Mutations of a nanobody against ribonuclease VapC

The target is ribonuclease VapC from the Microgenomates group.

Target sequence: MDKFLIDSDIIIWYLKGRDKEVQLLEELSRKGELFTSVVTIAEIRAGLTKDAKKIIRELKNIFKPLDITEEIAELTGEFKQKYKLDIADMFIAATAVVNKLTLVTYNKKHFSMPQIKLYSVSTPR

Starting nanobody, numbered sequentially along the chain: QVQLQESGGGLVQSGGSLRLSCAASRNISRLPRVGWYRQAPGNQRELVASINSFDVLEYVDSVKGRFTISRDIAENTVYLQMNSLNPEDTAVYYCKGNEVVRRILPAYWGKGTQVTVSS

Structure prediction before any mutation:
């Protein structure tokens, strides 16, 4: 049973109703469990003005939120030092590595670490 | 598992209107997304319009301004109002709904309703 960590861009398109991301999530949920990071929840919540509580509640029903643990925070710092990328992306990378999740993202070049397993998705058109 | 039943299809002249109904066996306010899709002979099934549980709407470009998706929670029904129909809208129209079951996002389809637009 696979375990998938879903990045914010995919969840945002799902919330906008775009069919490609809905179909992707349908496919992934047949293959395994869907997870997100509390960092991703924060990013999404920051962009919401209407129905925020209802939207976040629906997301938590679909995606299991994963907390930032001390182990994840420390690995995030190591990744930030080594890769010079946005700290939010380094939290996502560390969450995937520590929890042994397959990362699903359109932004593959920010996740070139050899420790990360990436799900093969097509760039949206 | 939600069951979906389409109705309201039929034969209509070009320029005419139809309203399709998708009756759901479960409370539609709890379905993350309900959408209308269509399939003409020889083509793949394509999205026409969708509405999610937050009333965010999506339309394929070819129907924007002509079709309107809506829902009536009291009647547990999703509607597709189709105006200014043309022969290219001829297809079987399907209702698709998503549920959430233990972090799984399954999809269910109705049996379809035929829309035929004559010139």
């Amino acid at each position: 049973m696979d375990k998938f960590l879903i990045d914010s861009d995919i969840i945002i398109w799902y919330l906008k109703g775009r069919d490609k991301e809905v179909q992707l999530l349908e496919e992934l949920s047949r293959k395994g469990e869907l997870f997100t990071s509390v960092v991703t929840i924060a990013e999404i919540r920051a962009g919401l003005t209407k129905d925020a509580k209802k939207i976040i509640r629906e997301l938590k029903n679909i995606f299991k939120p994963l907390d930032i643990t001390e182990e994840i925070a420390e690995l995030t710092g190591e990744f930030k030092q080594k890769y010079k990328l946005d700290i939010a992306d380094m939290f996502i990378a560390a969450t995937a590595v520590v929890n042994k999740l397959t990362l699903v993202t359109y932004n593959k070049k920010h996740f070139s670490m050899p420790q990360i397993k990436l799900y093969s998705v097509s760039t949206p058109r | 598992q939600v069951q979906l039943q389409e109705s309201g299809g039929g034969l209509v002249q070009s320029g005419g209107s139809l309203r399709l109904s998708c009756a759901a066996s479960r409370n539609i306010s709890r379905l993350p997304r309900v959408g209308w899709y269509r399939q003409a002979p020889g083509n793949q099934r394509e999205l026409v319009a969708s509405i999610n549980s937050f009333d965010v709407l999506e339309y394929v470009d070819s129907v924007k301004g002509r079709f309107t998706i809506s829902r009536d929670i009291a009647e547990n029904t999703v509607y597709l109002q189709m105006n200014s129909l043309n022969p290219e809208d001829t297809a079987v129209y399907y209702c698709k709904g998503n549920e959430v079951v233990r972090r799984i996002l399954p999809a269910y389809w109705g049996k379809g309703t035929q829309v035929t637009v004559s010139s």

All structures and effects on binding described here are computed, and none has been tested by experiment.

The first design carries F54Q, and predicted affinity falls sharply. In the starting nanobody, F54 of CDR2 rests against K54, I55 and E58 on a target helix. With glutamine, the model finds no reliable way to dock the binder. The ring probably matters because it covers the isoleucine and the hydrocarbon stems of its charged neighbors, which a polar amide does poorly. The starting sequence remains the template, the best design so far and the basis for further mutations.

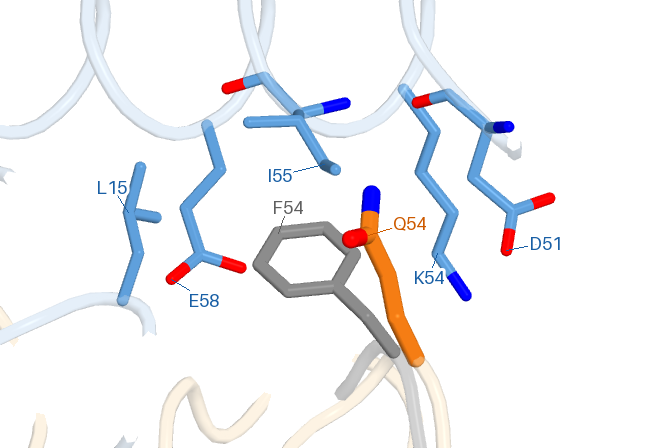
F54Q laid onto the earlier pose near target K54, I55 and E58, with the old side chain gray, the new one orange and target residues blue. Dashes in these pictures mark polar contacts in a single prediction; some don't hold up in repeat predictions, and the text doesn't count them.

With L57I+E58R, also in CDR2, predicted binding is much stronger. Neither leucine nor isoleucine at 57 makes lasting contact with the target. The binder's E58 only grazes target G17, whereas arginine lies along G17 and R18 and hydrogen-bonds to the backbone of K16. Fuller coverage of this target loop is a plausible source of the gain, although the mutations are not tested separately. Both enter the template.

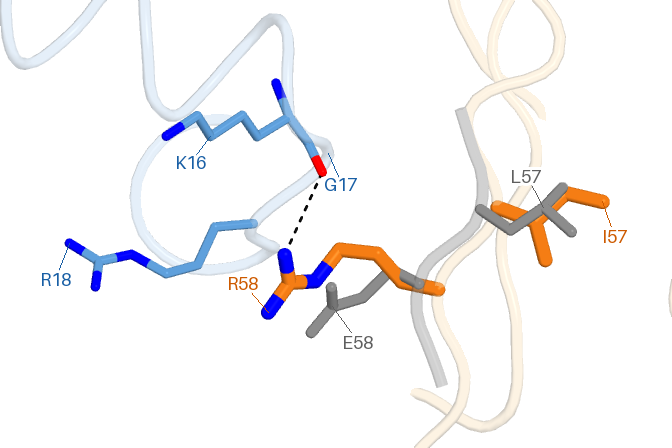
L57I+E58R, with target K16, G17 and R18.

I104V, in CDR3, is predicted to be neutral. Valine touches target S29 just as isoleucine does, so the extra methyl group seems to add little. A contact between binder P32 and target E58 disappears without evident cost. The template keeps I104.

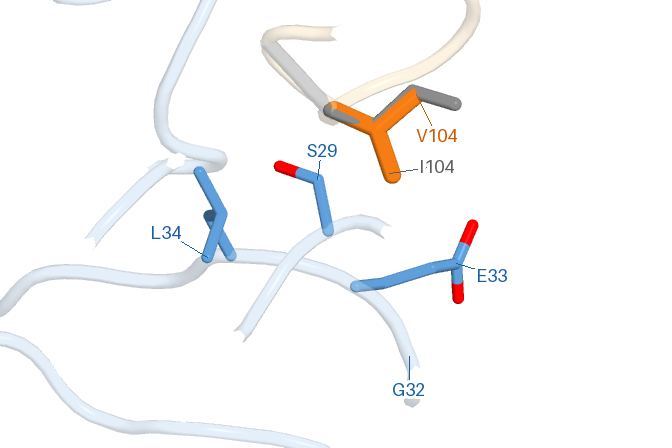
I104V beside target S29, G32, E33 and L34.

P32V+I104V likewise leaves predicted affinity about where it was. In CDR1, V32 takes over the proline's contact with target E58, and V104 again meets S29. Binder R103 exchanges a hydrogen bond to target L34 for bonds to the backbone of K60 and F63, with no net benefit. Since I104V alone is neutral, P32V appears to be so too in this setting. Neither is adopted here.

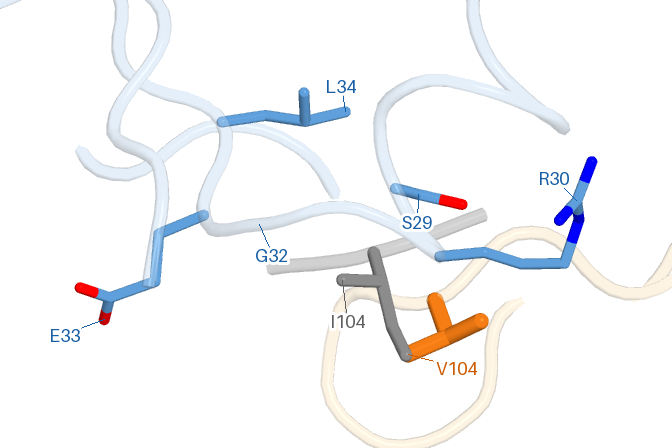
I104V from the paired design, with target S29, R30 and L34.

The V100N design is far less likely to bind, by the model. V100 of CDR3 sits against target N61 and I62, and the asparagine variant has no dependable docked arrangement. The two side chains are similar in size, which points to polarity as the problem: an amide gives up favorable contact with water and gains little from an isoleucine. Valine stays.

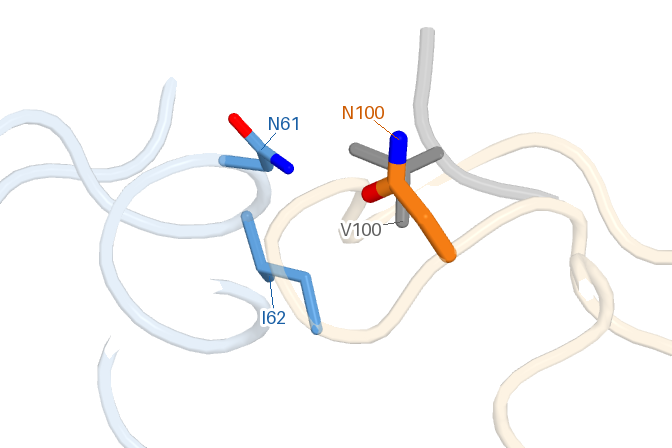
V100N laid onto the earlier pose, next to target N61 and I62.

P32L+R33W comes out far behind in the prediction. Binder R33 forms a salt bridge with target D19, hydrogen-bonds to the backbone of G17 and touches V22. Tryptophan instead spreads over target residues Y14 to G17 without those polar bonds, while L32 meets Y14 in place of E58. In CDR2, N52 and S53 also lose their hydrogen bonds to the target. The added hydrophobic contact apparently cannot repay these losses, though the blame cannot be divided between the mutations. The template is unchanged.

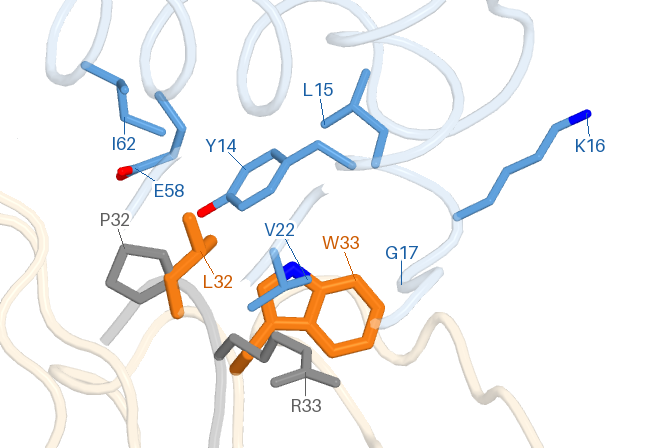
P32L+R33W among target Y14, L15, K16, G17, V22 and E58.

For S53N+K96P, predicted binding is much weaker. In the template, S53 hydrogen-bonds to target E58 and, through its backbone, to K54, while K96 at the base of CDR3 forms a salt bridge with target E26. The variant cannot be placed on the target with confidence. Proline removes the charge and constrains the backbone, and asparagine may fit poorly where a small hydroxyl serves. Either could be responsible, and both are discarded.

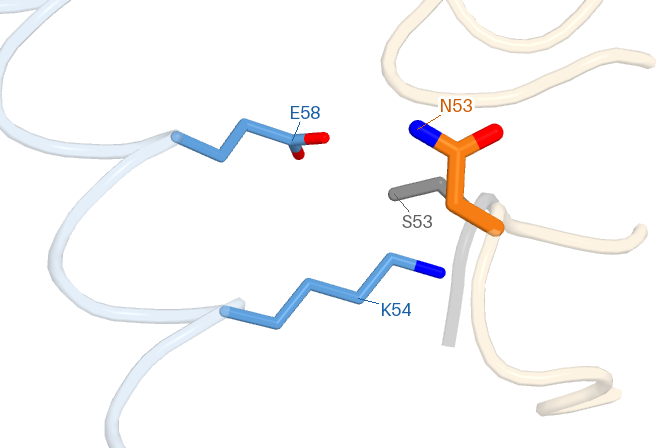
S53N laid onto the earlier pose, with target K54 and E58.

L105N is predicted to be strongly deleterious. L105 of CDR3 nestles among target Y14, L25 and I62, with its backbone hydrogen-bonded to S29. No convincing complex emerges for the asparagine variant. Asparagine could in principle keep the backbone bond, so the likelier cause is a polar group facing a hydrophobic patch. Leucine is retained.

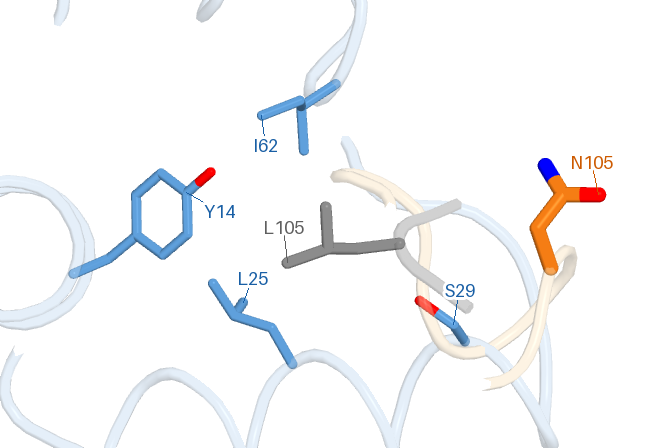
L105N laid onto the earlier pose, among target Y14, L25, S29 and I62.

V100I makes no appreciable difference to predicted affinity. Isoleucine preserves the contacts with target N61 and I62 and reaches E58 as well, while binder P32 loses its own contact with that glutamate. Set beside V100N, this suggests that position 100 needs a nonpolar side chain but gains little from a larger one. The template keeps valine.

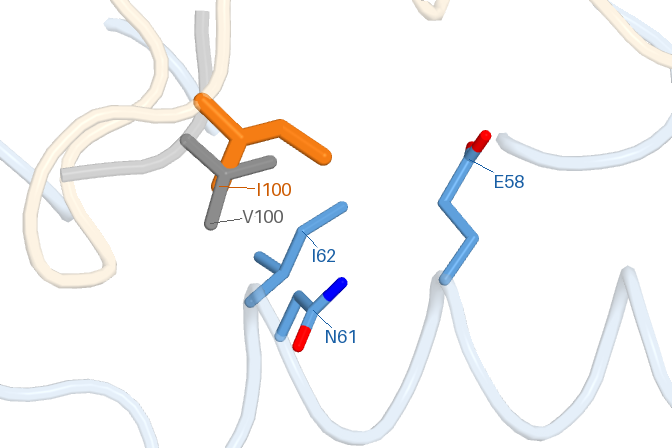
V100I against target E58, N61 and I62.

With R103Q, predicted affinity drops steeply. R103 of CDR3 lies against target K64, despite their like charges, and makes a main-chain hydrogen bond with target L34. Glutamine has neither interaction and makes a main-chain bond with N61 instead. Relieving the apparent repulsion therefore does not help. Arginine's long stem and its ability to reach backbone carbonyls, seen in several other designs, may be worth more than the charge costs. It stays in place.

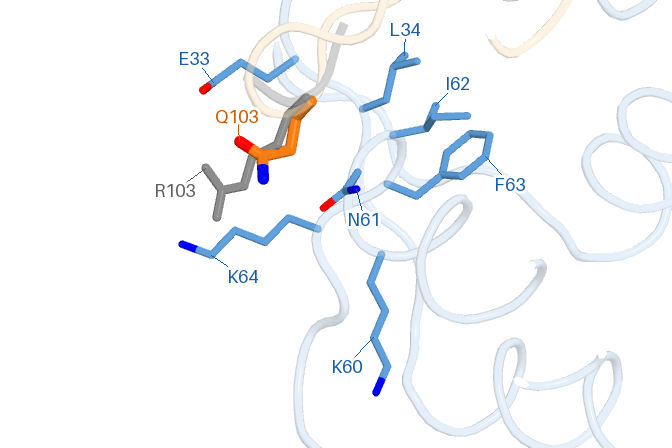
R103Q near target L34, K60, N61 and K64.

P106V comes out ahead in the prediction. Neither residue at this CDR3 position has a persistent contact with the target, but the neighbors adjust: binder L105 gains contact with target E26, and R103 bonds to the backbone of K60 in place of L34. Removing proline may let the loop settle more comfortably. Similar shifts occur in neutral designs, however, so the contacts do not fully explain the gain. V106 joins the template.

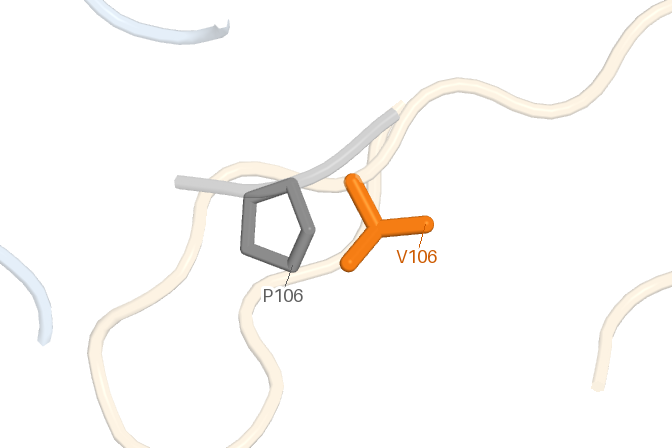
P106V, with no target residue near enough to be drawn.

S50E+R103E makes binding far less likely, by the model. S50 of CDR2 only brushes target G17, while R103 now hydrogen-bonds to the backbone of target K60 and F63 and leans on K64. The double mutant yields no trustworthy binding mode. Glutamate might seem a natural partner for K64, but its side chain cannot donate hydrogen bonds to carbonyls, and E50 may crowd the target loop. The damage from R103Q makes position 103 a suspect without clearing position 50. Neither mutation is kept.

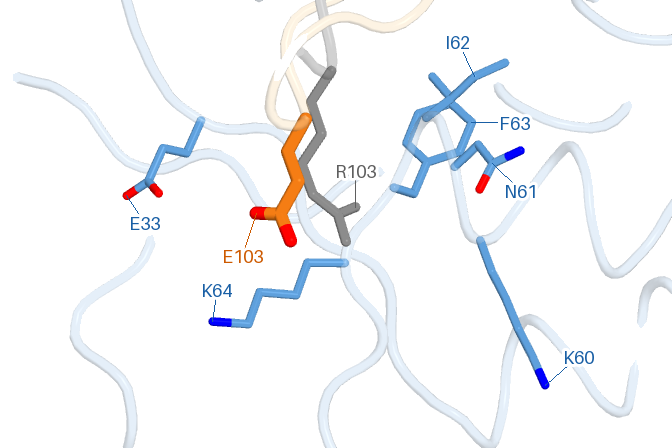
R103E with target K60, N61, F63 and K64.

Predicted binding is weaker with R33S. Serine makes no sustained contact with the target, giving up the salt bridge to D19, the hydrogen bond to G17 and the contact with V22. This single mutation supports what the tryptophan design suggests: the site favors a long, positively charged hydrogen-bond donor. R33 remains.

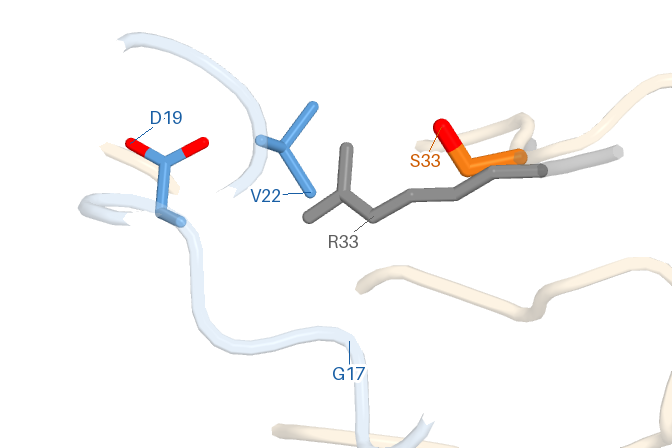
R33S facing target G17, D19 and V22.

With P32V+R58Y, predicted affinity rises. Valine at 32, like proline, only skims target Y14 and E58. Tyrosine covers target G17 and R18 as arginine does, but without placing a positive charge beside R18. Binder S50 gains a hydrogen bond to the backbone of G17, while S53 loses its bond to target K54. The earlier neutrality of P32V hints that tyrosine is responsible, but that was on a different template, so the credit is uncertain. Both mutations are carried forward.

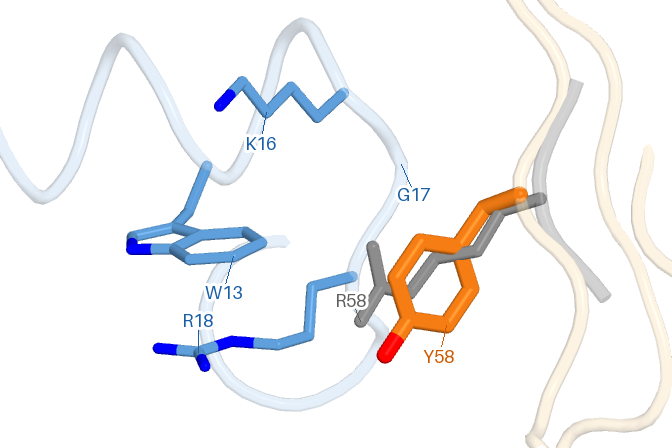
R58Y beside target W13, K16, G17 and R18.

S50K+S53A is predicted to be deleterious. K50 hydrogen-bonds to the backbone of target K16 as well as G17, but A53 has no hydroxyl to offer target E58. Elsewhere in CDR2, N52, V56 and Y58 lose contacts with target L15, K16 and G17, respectively. The long lysine may win its own bonds at its neighbors' expense, although the missing hydroxyl could also account for the decline. Both serines stay.

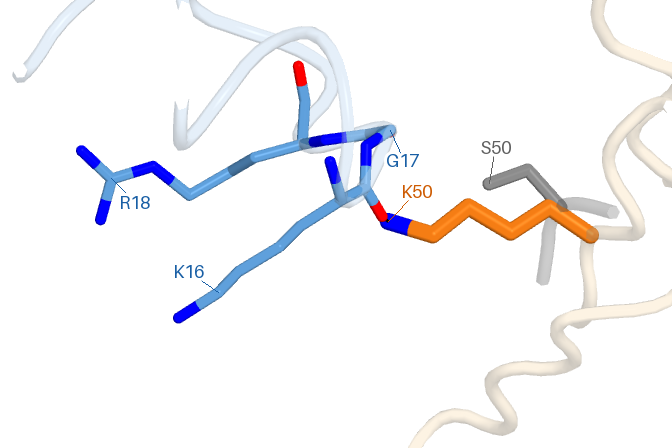
S50K against target K16, G17 and R18.

V56I+I104V finishes level with the template in the prediction. I56 of CDR2 touches target K16 as valine does, and V104 again maintains the contact with target S29. Binder R103 picks up a contact with target N61 to no clear effect. Both positions appear indifferent to a methyl group more or less, and the template stands.

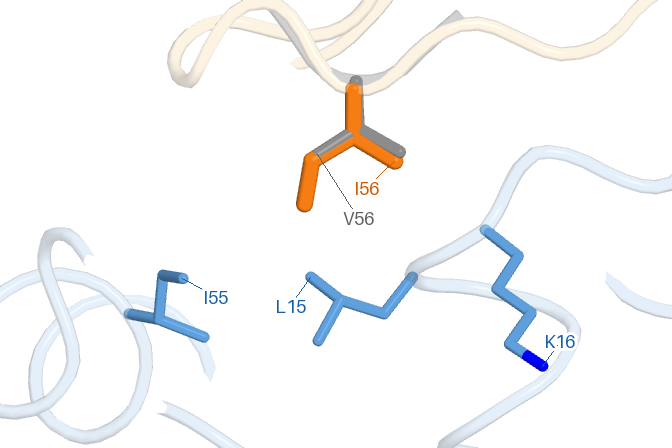
V56I with target L15, K16 and I55.

The best design overall is the one produced by P32V+R58Y. It differs from the starting nanobody by P32V+L57I+E58Y+P106V, and its predicted binding is much stronger, with a confidently modeled interface.

Final sequence: QVQLQESGGGLVQSGGSLRLSCAASRNISRLVRVGWYRQAPGNQRELVASINSFDVIYYVDSVKGRFTISRDIAENTVYLQMNSLNPEDTAVYYCKGNEVVRRILVAYWGKGTQVTVSS

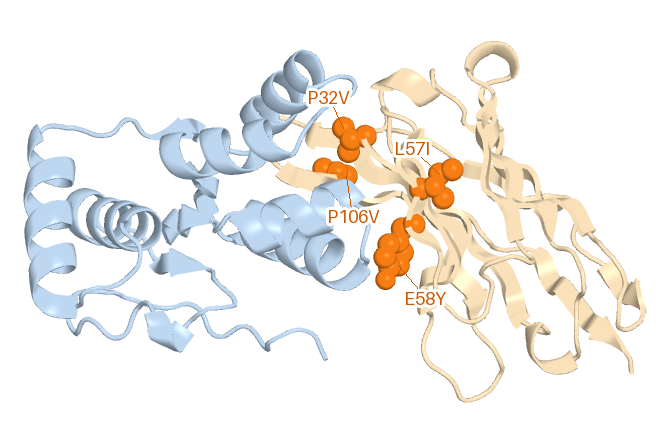
The final complex, with the target pale blue, the binder pale orange and the side chains that differ from the start as orange spheres.

Against this target, the predictions favor nonpolar side chains at the binder's main packing positions: phenylalanine at 54 over target I55, valine or isoleucine at 100 against N61 and I62, and leucine at 105 among Y14 and L25. They also favor arginine at 33, paired with target D19, and at 103, alongside target K60 and K64. The binder's K96, opposite target E26, and its serines at 50 and 53 are best preserved, though they are changed only in paired mutations. Binder Y37 and L47 at target D19, N52 at L15 and N98 at E26 complete the interface and are never varied.

The predicted gains come with covering target G17 and R18 from binder position 58, by arginine or, in the best design, tyrosine, each introduced with a second mutation, and with valine in place of proline at 106. Positions 56 and 104 accept either valine or isoleucine. The models argue against polar amides at the packing positions, against replacing R33 with a small or aromatic residue, and against removing R103 merely because a target lysine lies nearby.